Helical minibinder edits against a ribonuclease P protein

The site on the ribonuclease P protein component from Candidatus Yanofskybacteria posed a problem of mixed chemistry. Lysines and arginines surrounded hydrophobic side chains and exposed backbone, so a binder had to accommodate charge while covering nonpolar surface. Nothing was tested at the bench, and all structures and binding outcomes here were computed.

Target sequence: MALPVSHRLQKELDFKNTLKTGRTVRGDFLFLKFLPKTGISRFGISVTMKVSKKATVRNRIRRILSEIIRINVLPKVGGYDTVVVVIRNGLQDIGRMEQDLVRAFQQAGII

Starting binder, 88 residues: DEYEELTLEEALDIFEAMKDHILENMEEKGLSEKLIEKVERLFEPVLEILEDLFNEGDPDTEVSARIVFEKIDILEAVVETEEEEEEQ

Predicted structure:
């Protein structure tokens, strides 16, 4: 768990509402769903089965993206709930996956 | 208002994201493996239907976001009931 608990988008209603009504930014490996809110930003990460049917691979991707958010996004962002949905396996080029995530947050105006 | 319709691929991705989130929260609450497996099986028929439609359908086929989230709402209600019964 790379993200502090206060920055995790845990409540099912909030997670669902973000997916349902959030704005979308698409990258090469992932897309973002995001909503403005009052208070601190929260994040959820989902890695789809088309990336890998192996839970260990999906969990590794989730951990990598959580760390990227903690280091590169959290210090610069306030006021959004975001769900990251990963749709392509980036483990063979983690740097490109990281760049894609950071650029998606920039395009969304979150950072 | 951005999503009145979803592609089948988007519907699959959203439905799977909700399933994963629900199951992850159940694990964090310390709910039994038996219950978590039961809930995972509740999602399987819907995912199979969406996958069949995606694989066999017109690639431009869209589904209503309303229908996708109505089904999620139904499954969430069932999950909530199951969690309450175990947590008592």
């Amino acid at each position: 768990m790379a993200l502090p608990v206060s920055h995790r988008l845990q409540k099912e209603l909030d997670f669902k509402n973000t997916l349902k009504t959030g704005r979308t930014v698409r990258g090469d490996f992932l897309f973002l769903k995001f909503l403005p809110k009052t208070g601190i930003s929260r994040f959820g990460i989902s890695v789809t089965m088309k990336v890998s049917k192996k839970a260990t691979v999906r969990n590794r991707i989730r951990r990598i993206l959580s760390e990227i958010i903690r280091i590169n996004v959290l210090p610069k962002v306030g006021g959004y709930d975001t769900v990251v949905v990963v749709i392509r396996n980036g483990l063979q080029d983690i740097g490109r996956m990281e760049q894609d995530l950071v650029r998606a947050f920039q395009q969304a105006g979150i950072i | 208002d951005e999503y009145e319709e979803l592609t089948l691929e988007e519907a699959l991705d959203i439905f799977e994201a909700m399933k994963d989130h629900i199951l992850e929260n159940m694990e964090e609450k310390g709910l039994s493996e038996k219950l978590i497996e039961k809930v995972e099986r509740l999602f399987e028929p819907v995912l199979e239907i969406l996958e069949d439609l995606f694989n066999e359908g017109d690639p431009d086929t869209e589904v209503s976001a309303r229908i996708v989230f109505e089904k999620i709402d139904i499954l969430e209600a069932v999950v909530e009931t199951e969690e309450e019964e175990e947590e008592q």

The binder met the target through its first and third helices. Each step edited the current lead, initially this design, and was compared with it.

Step 1, glutamine in place of Asp1 and phenylalanine in place of Glu10, was computed to be favorable. In the first helix, Glu10 had formed a salt bridge with target Arg26, whereas the ring packed against the target's Thr24, Arg26, Phe31 and Ile87. Position 1 made no lasting contact, so nonpolar burial at position 10 was the likelier cause. Both edits entered the current lead.

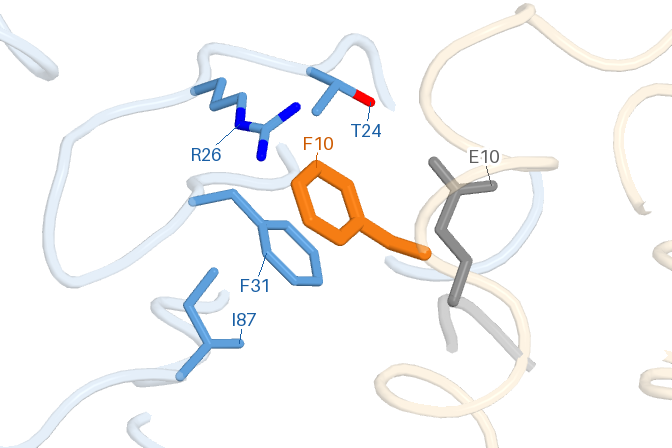
Phenylalanine in place of Glu10 near target Thr24, Arg26, Phe31 and Ile87, with the old side chain gray, the new orange and target residues blue. Dashes in these pictures mark polar contacts in a single prediction; the text counts only contacts that most of the models share.

Step 2, glutamine in place of Asp20 and glutamate in place of Lys34, was computed to be unfavorable. Asp20 in the first helix had hydrogen-bonded to target Ser46 and paired with target Arg62, while glutamine only grazed the surface. Position 34 stayed off the interface. The lost pairing may have mattered, though binder Tyr3 and Glu4 also lost contacts.

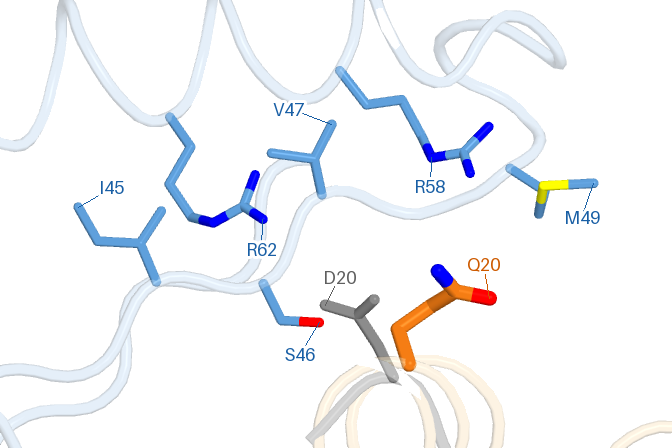
Glutamine in place of Asp20 near target Ser46 and Arg62.

Step 3 put arginine in place of Tyr3, leucine in place of Ile14, aspartate in place of Glu16 and phenylalanine in place of Ala17, and was computed to be strongly unfavorable. The pose shifted. Position 3 left target Lys20, position 14 left target Leu19, and position 16 lost its hydrogen bond to the backbone of target Met49. Ala17 had rested on target Val85; the ring touched more residues but perhaps pushed the helix aside.

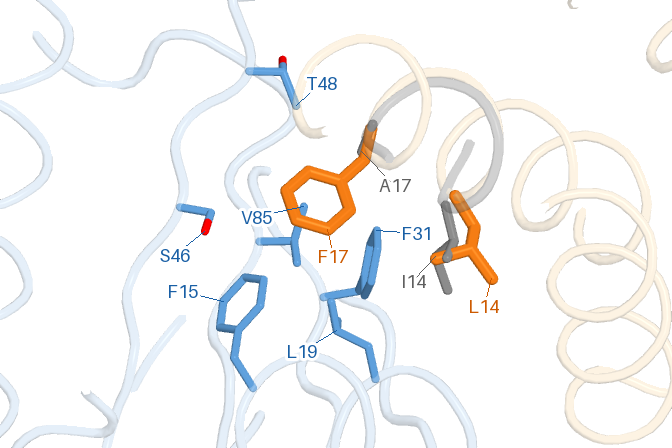
Phenylalanine in place of Ala17 and leucine in place of Ile14 near target Leu19, Phe31 and Val85, with the old binder laid onto the new pose.

Step 4 combined arginine in place of Glu4, glutamate in place of Thr7, valine in place of Ile14 and leucine in place of Phe69, with a markedly unfavorable computed result. Glu4 and Thr7 had both engaged target Lys33, and neither replacement held a contact. Valine kept the partners of Ile14, but Leu69 in the third helix lost target Leu19, retaining only target Lys20.

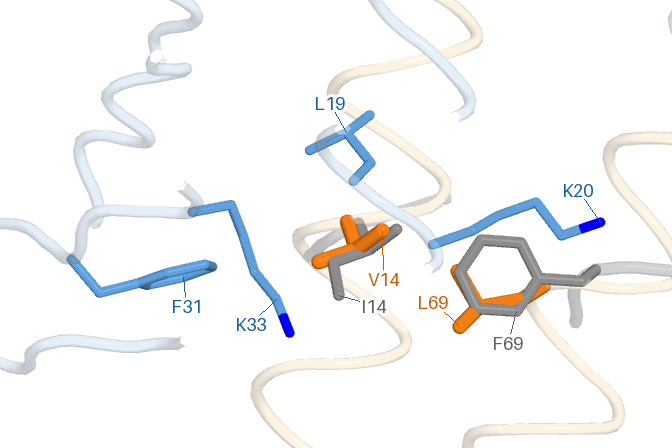
Valine in place of Ile14 and leucine in place of Phe69 near target Leu19, Lys20 and Phe31.

Step 5, with arginine in place of Glu16, aspartate in place of Ala17, glutamine in place of Asn25 and leucine in place of Ile72, was computed to be highly unfavorable. No reliable pose emerged. Plausible liabilities were an acid facing target Val85 and a positive charge in basic surroundings, where Glu16 had bonded to target backbone.

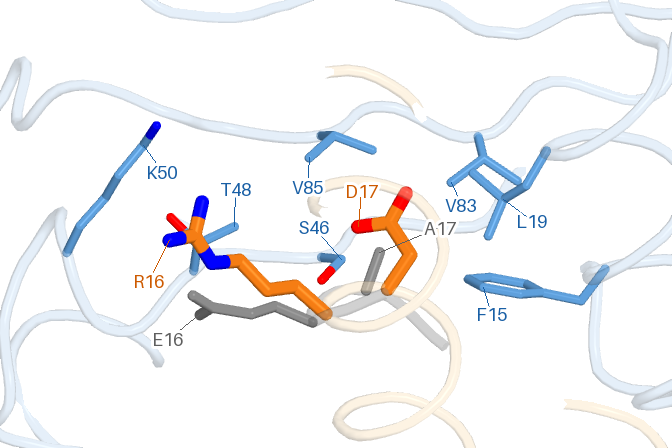
Aspartate in place of Ala17 and arginine in place of Glu16 near target Thr48, Lys50 and Val85, laid onto the earlier pose.

In step 6, glutamine in place of Glu16, serine in place of Ala17, asparagine in place of Asp20 and tyrosine in place of Phe69 were computed to be very unfavorable. The binder could not be placed with confidence. Though conservative in size, the edits neutralized acids that had bonded to target Met49 and Arg62, and added hydroxyls beside nonpolar surface.

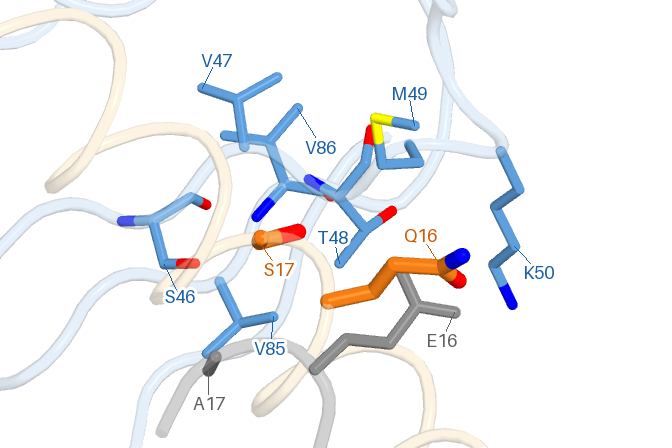
Glutamine in place of Glu16 and serine in place of Ala17 near target Met49 and Val85, laid onto the earlier pose.

Step 7 brought asparagine in place of Glu16, tyrosine in place of Ala17, methionine in place of Phe69 and tyrosine in place of Glu76, and was computed to be sharply unfavorable. The pose was again uncertain. Crowding against target Val85 was one possible cause, as was removing the acid that had paired with target Lys16 from position 76.

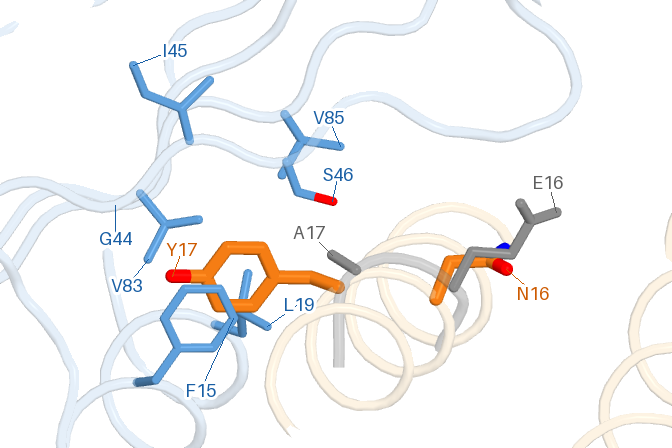
Tyrosine in place of Ala17 and asparagine in place of Glu16 near target Phe15, Ser46 and Val85, laid onto the earlier pose.

For step 8, glutamine in place of Asp20 and lysine in place of Asn25, the computed effect was strongly unfavorable. Gln20 leaned on target Met49 without the bonds aspartate had made, and Lys25 touched target Gln10 without Asn25's hydrogen bond to its backbone. Losing polar anchors together may have hurt, but the contacts did not clearly explain so large a drop.

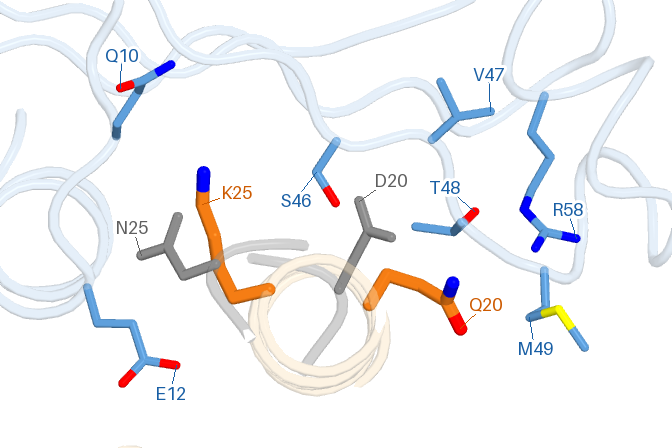
Glutamine in place of Asp20 and lysine in place of Asn25 near target Gln10, Ser46 and Met49.

Step 9, glutamine in place of both Tyr3 and Ala17, was computed to be highly unfavorable and yielded no dependable pose. Tyr3 had lain against target Lys20 at the periphery. The central Ala17 was the stronger suspect, since a long amide would seem ill suited to its spot against target Val85.

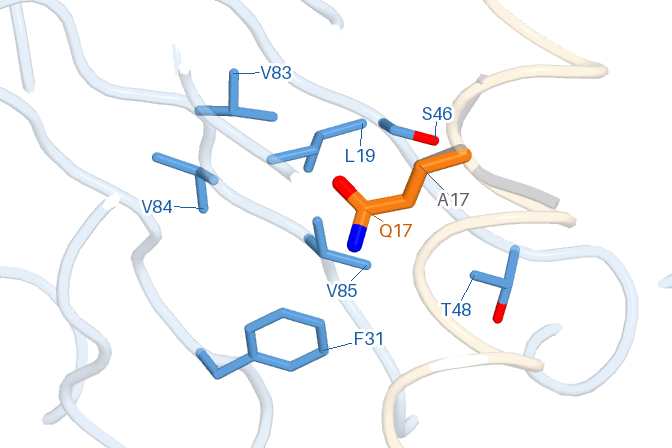
Glutamine in place of Ala17 near target Leu19, Phe31 and Val85, laid onto the earlier pose.

Step 10 put glutamate in place of Leu6, alanine in place of Asp13, glutamate in place of Ala65 and methionine in place of Glu76, and was computed to be favorable. Ala13 stayed on target Phe31 but gave up the salt bridge to target Lys50, which binder Glu9 took over. Glu76 had paired with target Lys16 while sitting near target Glu12; methionine packed on Glu12, presumably relieving repulsion. The new glutamates only brushed the target, and binder Tyr3, Glu4 and Asp20 lost their firm contacts. No edit could be credited alone, and all four joined the current lead.

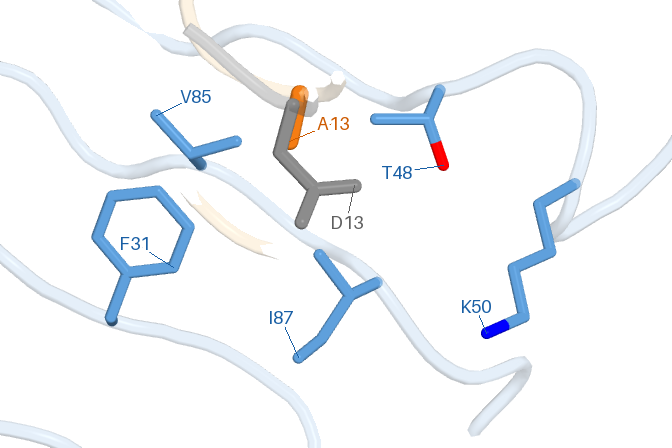
Alanine in place of Asp13 near target Phe31, Lys50 and Ile87.

Step 11, with phenylalanine in place of Asp20, leucine in place of Ile22, glutamine in place of Glu65 and tyrosine in place of Phe69, was computed to be very unfavorable. No convincing complex formed. A ring may have fitted poorly by target Ser46, or the added hydroxyl may have disturbed packing on the target's Lys16, Leu19 and Lys20.

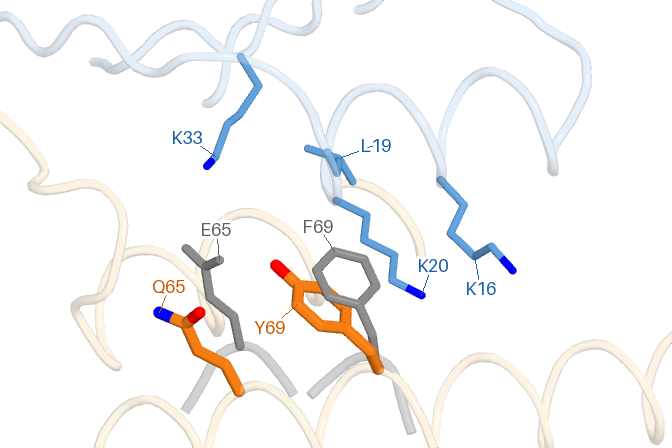
Tyrosine in place of Phe69 and glutamine in place of Glu65 near target Lys16, Leu19, Lys20 and Lys33, laid onto the earlier pose.

Step 12, glutamine in place of both Glu4 and Asp20, was computed to be neutral. Position 4 remained free, while Gln20 hydrogen-bonded to target Ser46 and the backbone of target Val47. Unlike in steps 2 and 8, Asp20 had no salt bridge to lose, which could explain the tolerance. The current lead stood.

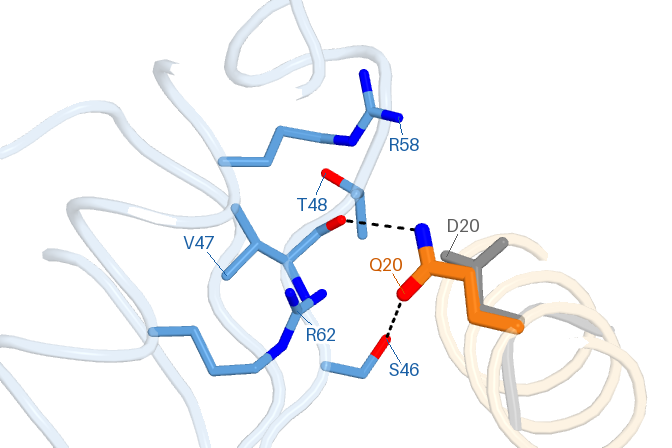
Glutamine in place of Asp20 near target Ser46 and Val47.

In step 13, isoleucine in place of Phe10 and lysine in place of Asn25 made little computed difference and were not kept. Isoleucine retained target Phe31 but lost target Arg26 and Ile87, suggesting that a smaller hydrophobe sufficed. Lysine again traded the backbone bond at target Gln10 for packing, so that bond seemed dispensable here.

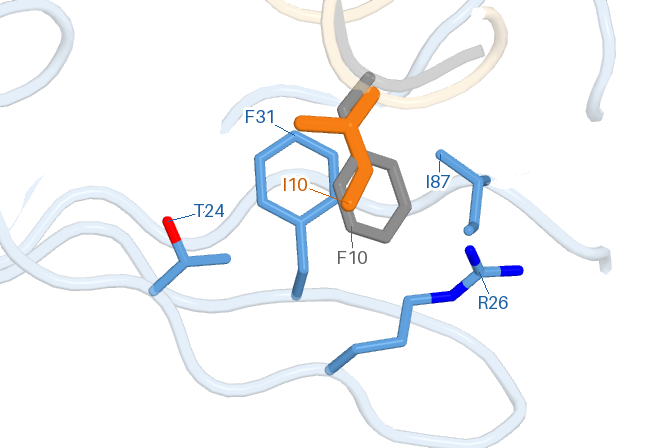
Isoleucine in place of Phe10 near target Arg26, Phe31 and Ile87.

Step 14 introduced aspartate in place of Glu16, leucine in place of Ala17, aspartate in place of Glu28 and arginine in place of Glu65, and was computed to be markedly unfavorable. The binder moved. Leu17 reached target Gly44, Ile45 and Val83, and Asp16 left target Met49 for Val47 and Arg62. Asp28 paired with target Arg8, but binder Ala13 and Ile14 came off target Phe31. Bulk at position 17 may again have displaced the helix.

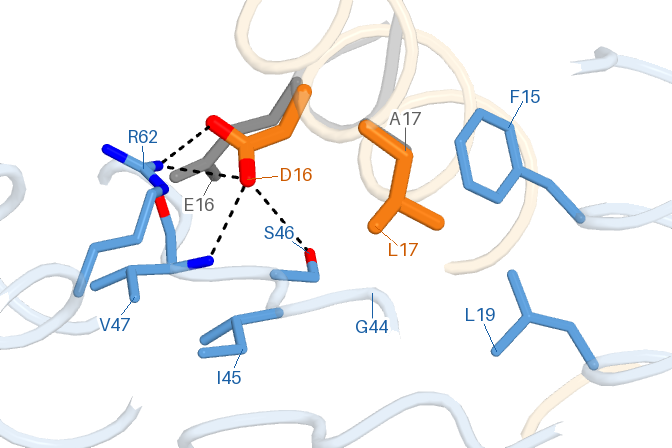
Leucine in place of Ala17 and aspartate in place of Glu16 near target Gly44, Val47 and Arg62, with the old binder laid onto the new pose.

Step 15, with glutamine in place of Glu2, tyrosine in place of Phe10, methionine in place of Ala13 and tryptophan in place of Phe69, was computed to be unfavorable. Tyr10 bonded to target Lys33 but left target Arg26 and Ile87, the latter now touched by Met13. Trp69 kept the same partners, yet nearby binder Ile72 and Met76 lost their packing, possibly because of the larger ring.

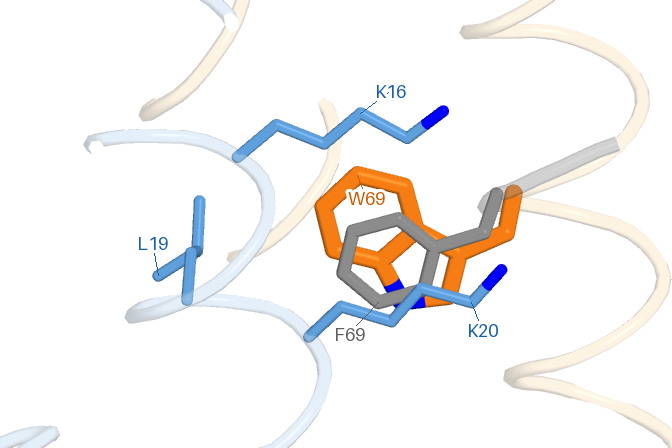
Tryptophan in place of Phe69 near target Lys16, Leu19 and Lys20.

Step 16 put phenylalanine in place of Tyr3, leucine in place of Phe10, glutamate in place of Asp20 and methionine in place of Asn25, and was computed to be about neutral. Leucine kept target Arg26 and Phe31. The longer acid bonded to the target's Ser46, Val47 backbone and Arg58, while Met25 replaced a hydrogen bond with packing on target Gln10 and Glu12. The added bonds brought no net gain, and the current lead remained.

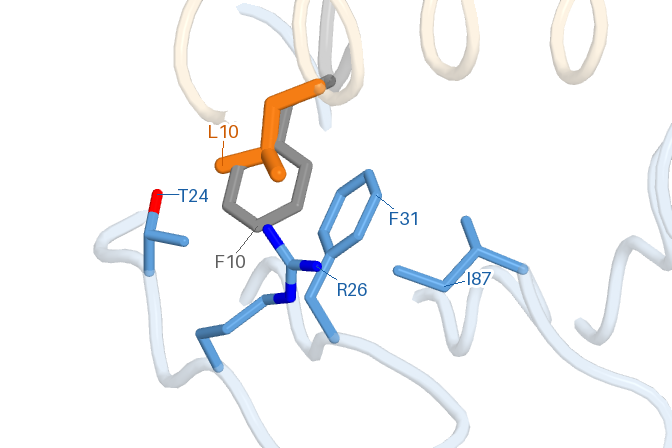
Leucine in place of Phe10 near target Arg26, Phe31 and Ile87.

In step 17, tyrosine in place of Glu16, phenylalanine in place of Asp20, glutamate in place of Phe69 and lysine in place of Met76 were computed to be strongly unfavorable. The pose was unresolved. Rings replaced acids facing the target stretch from Ser46 to Met49, and a charge replaced the ring on target Leu19; either could have been disruptive.

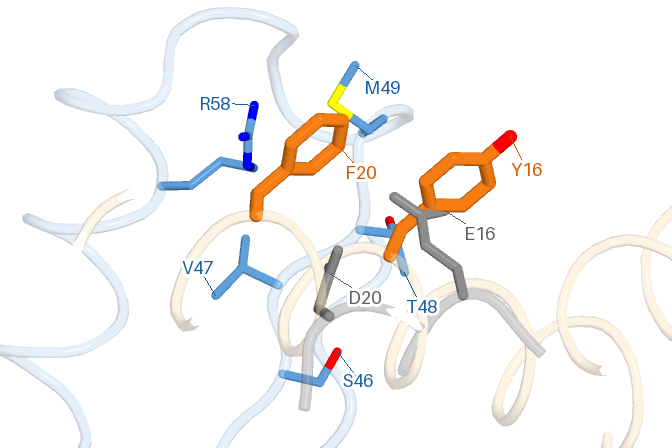
Tyrosine in place of Glu16 and phenylalanine in place of Asp20 near target Ser46, Val47 and Met49, laid onto the earlier pose.

Step 18, isoleucine in place of Phe10 and glutamine in place of Asp20, left computed binding essentially unchanged. Isoleucine again kept only target Phe31, glutamine bonded to target Ser46 and Val47, and binder Glu9 gained a salt bridge with target Arg26. Neither edit was retained.

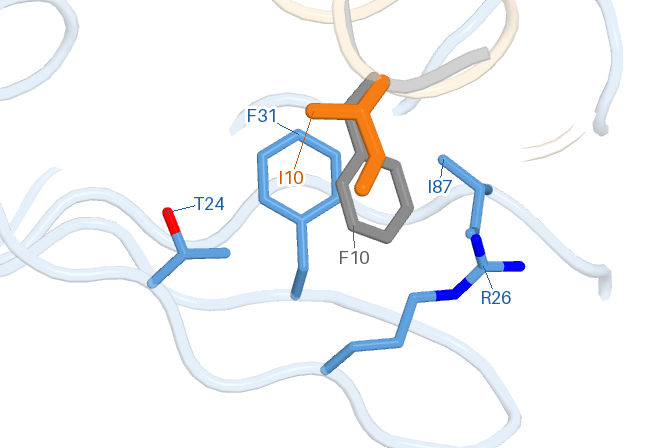
Isoleucine in place of Phe10 beside target Thr24, Arg26, Phe31 and Ile87.

The best design was that of step 10, which included the edits of step 1. It had a confidently modelled interface and was computed to be favorable relative to the start.

Final binder: QEYEEETLEFALAIFEAMKDHILENMEEKGLSEKLIEKVERLFEPVLEILEDLFNEGDPDTEVSERIVFEKIDILMAVVETEEEEEEQ

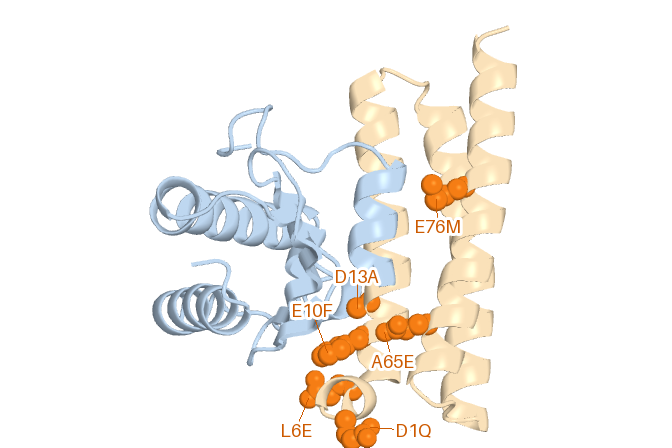
The final complex, with the target pale blue, the binder pale orange and side chains differing from the start as orange spheres.

The predictions favored a nonpolar face on the binder's first helix: phenylalanine, leucine or isoleucine at position 10, with Ala13 and Ile14, over target Phe31, and Met18 and His21 against target Phe15. They also favored keeping Ala17 small and nonpolar and Glu16 bonded to the backbone of target Met49. Every variant altering either fared far worse, although always alongside other edits. On the third helix, the preferred design had Phe69 over target Leu19 and uncharged Met76 beside target Glu12. Acids suited the rim, where binder Glu9 met target Lys50 and binder Asp73 met target Lys16. Position 20 accepted aspartate, glutamate or, in the final background, glutamine. The choices to avoid, on these predictions, were bulk or polarity at position 17, a ring at position 20, and replacing Glu16 or Phe69.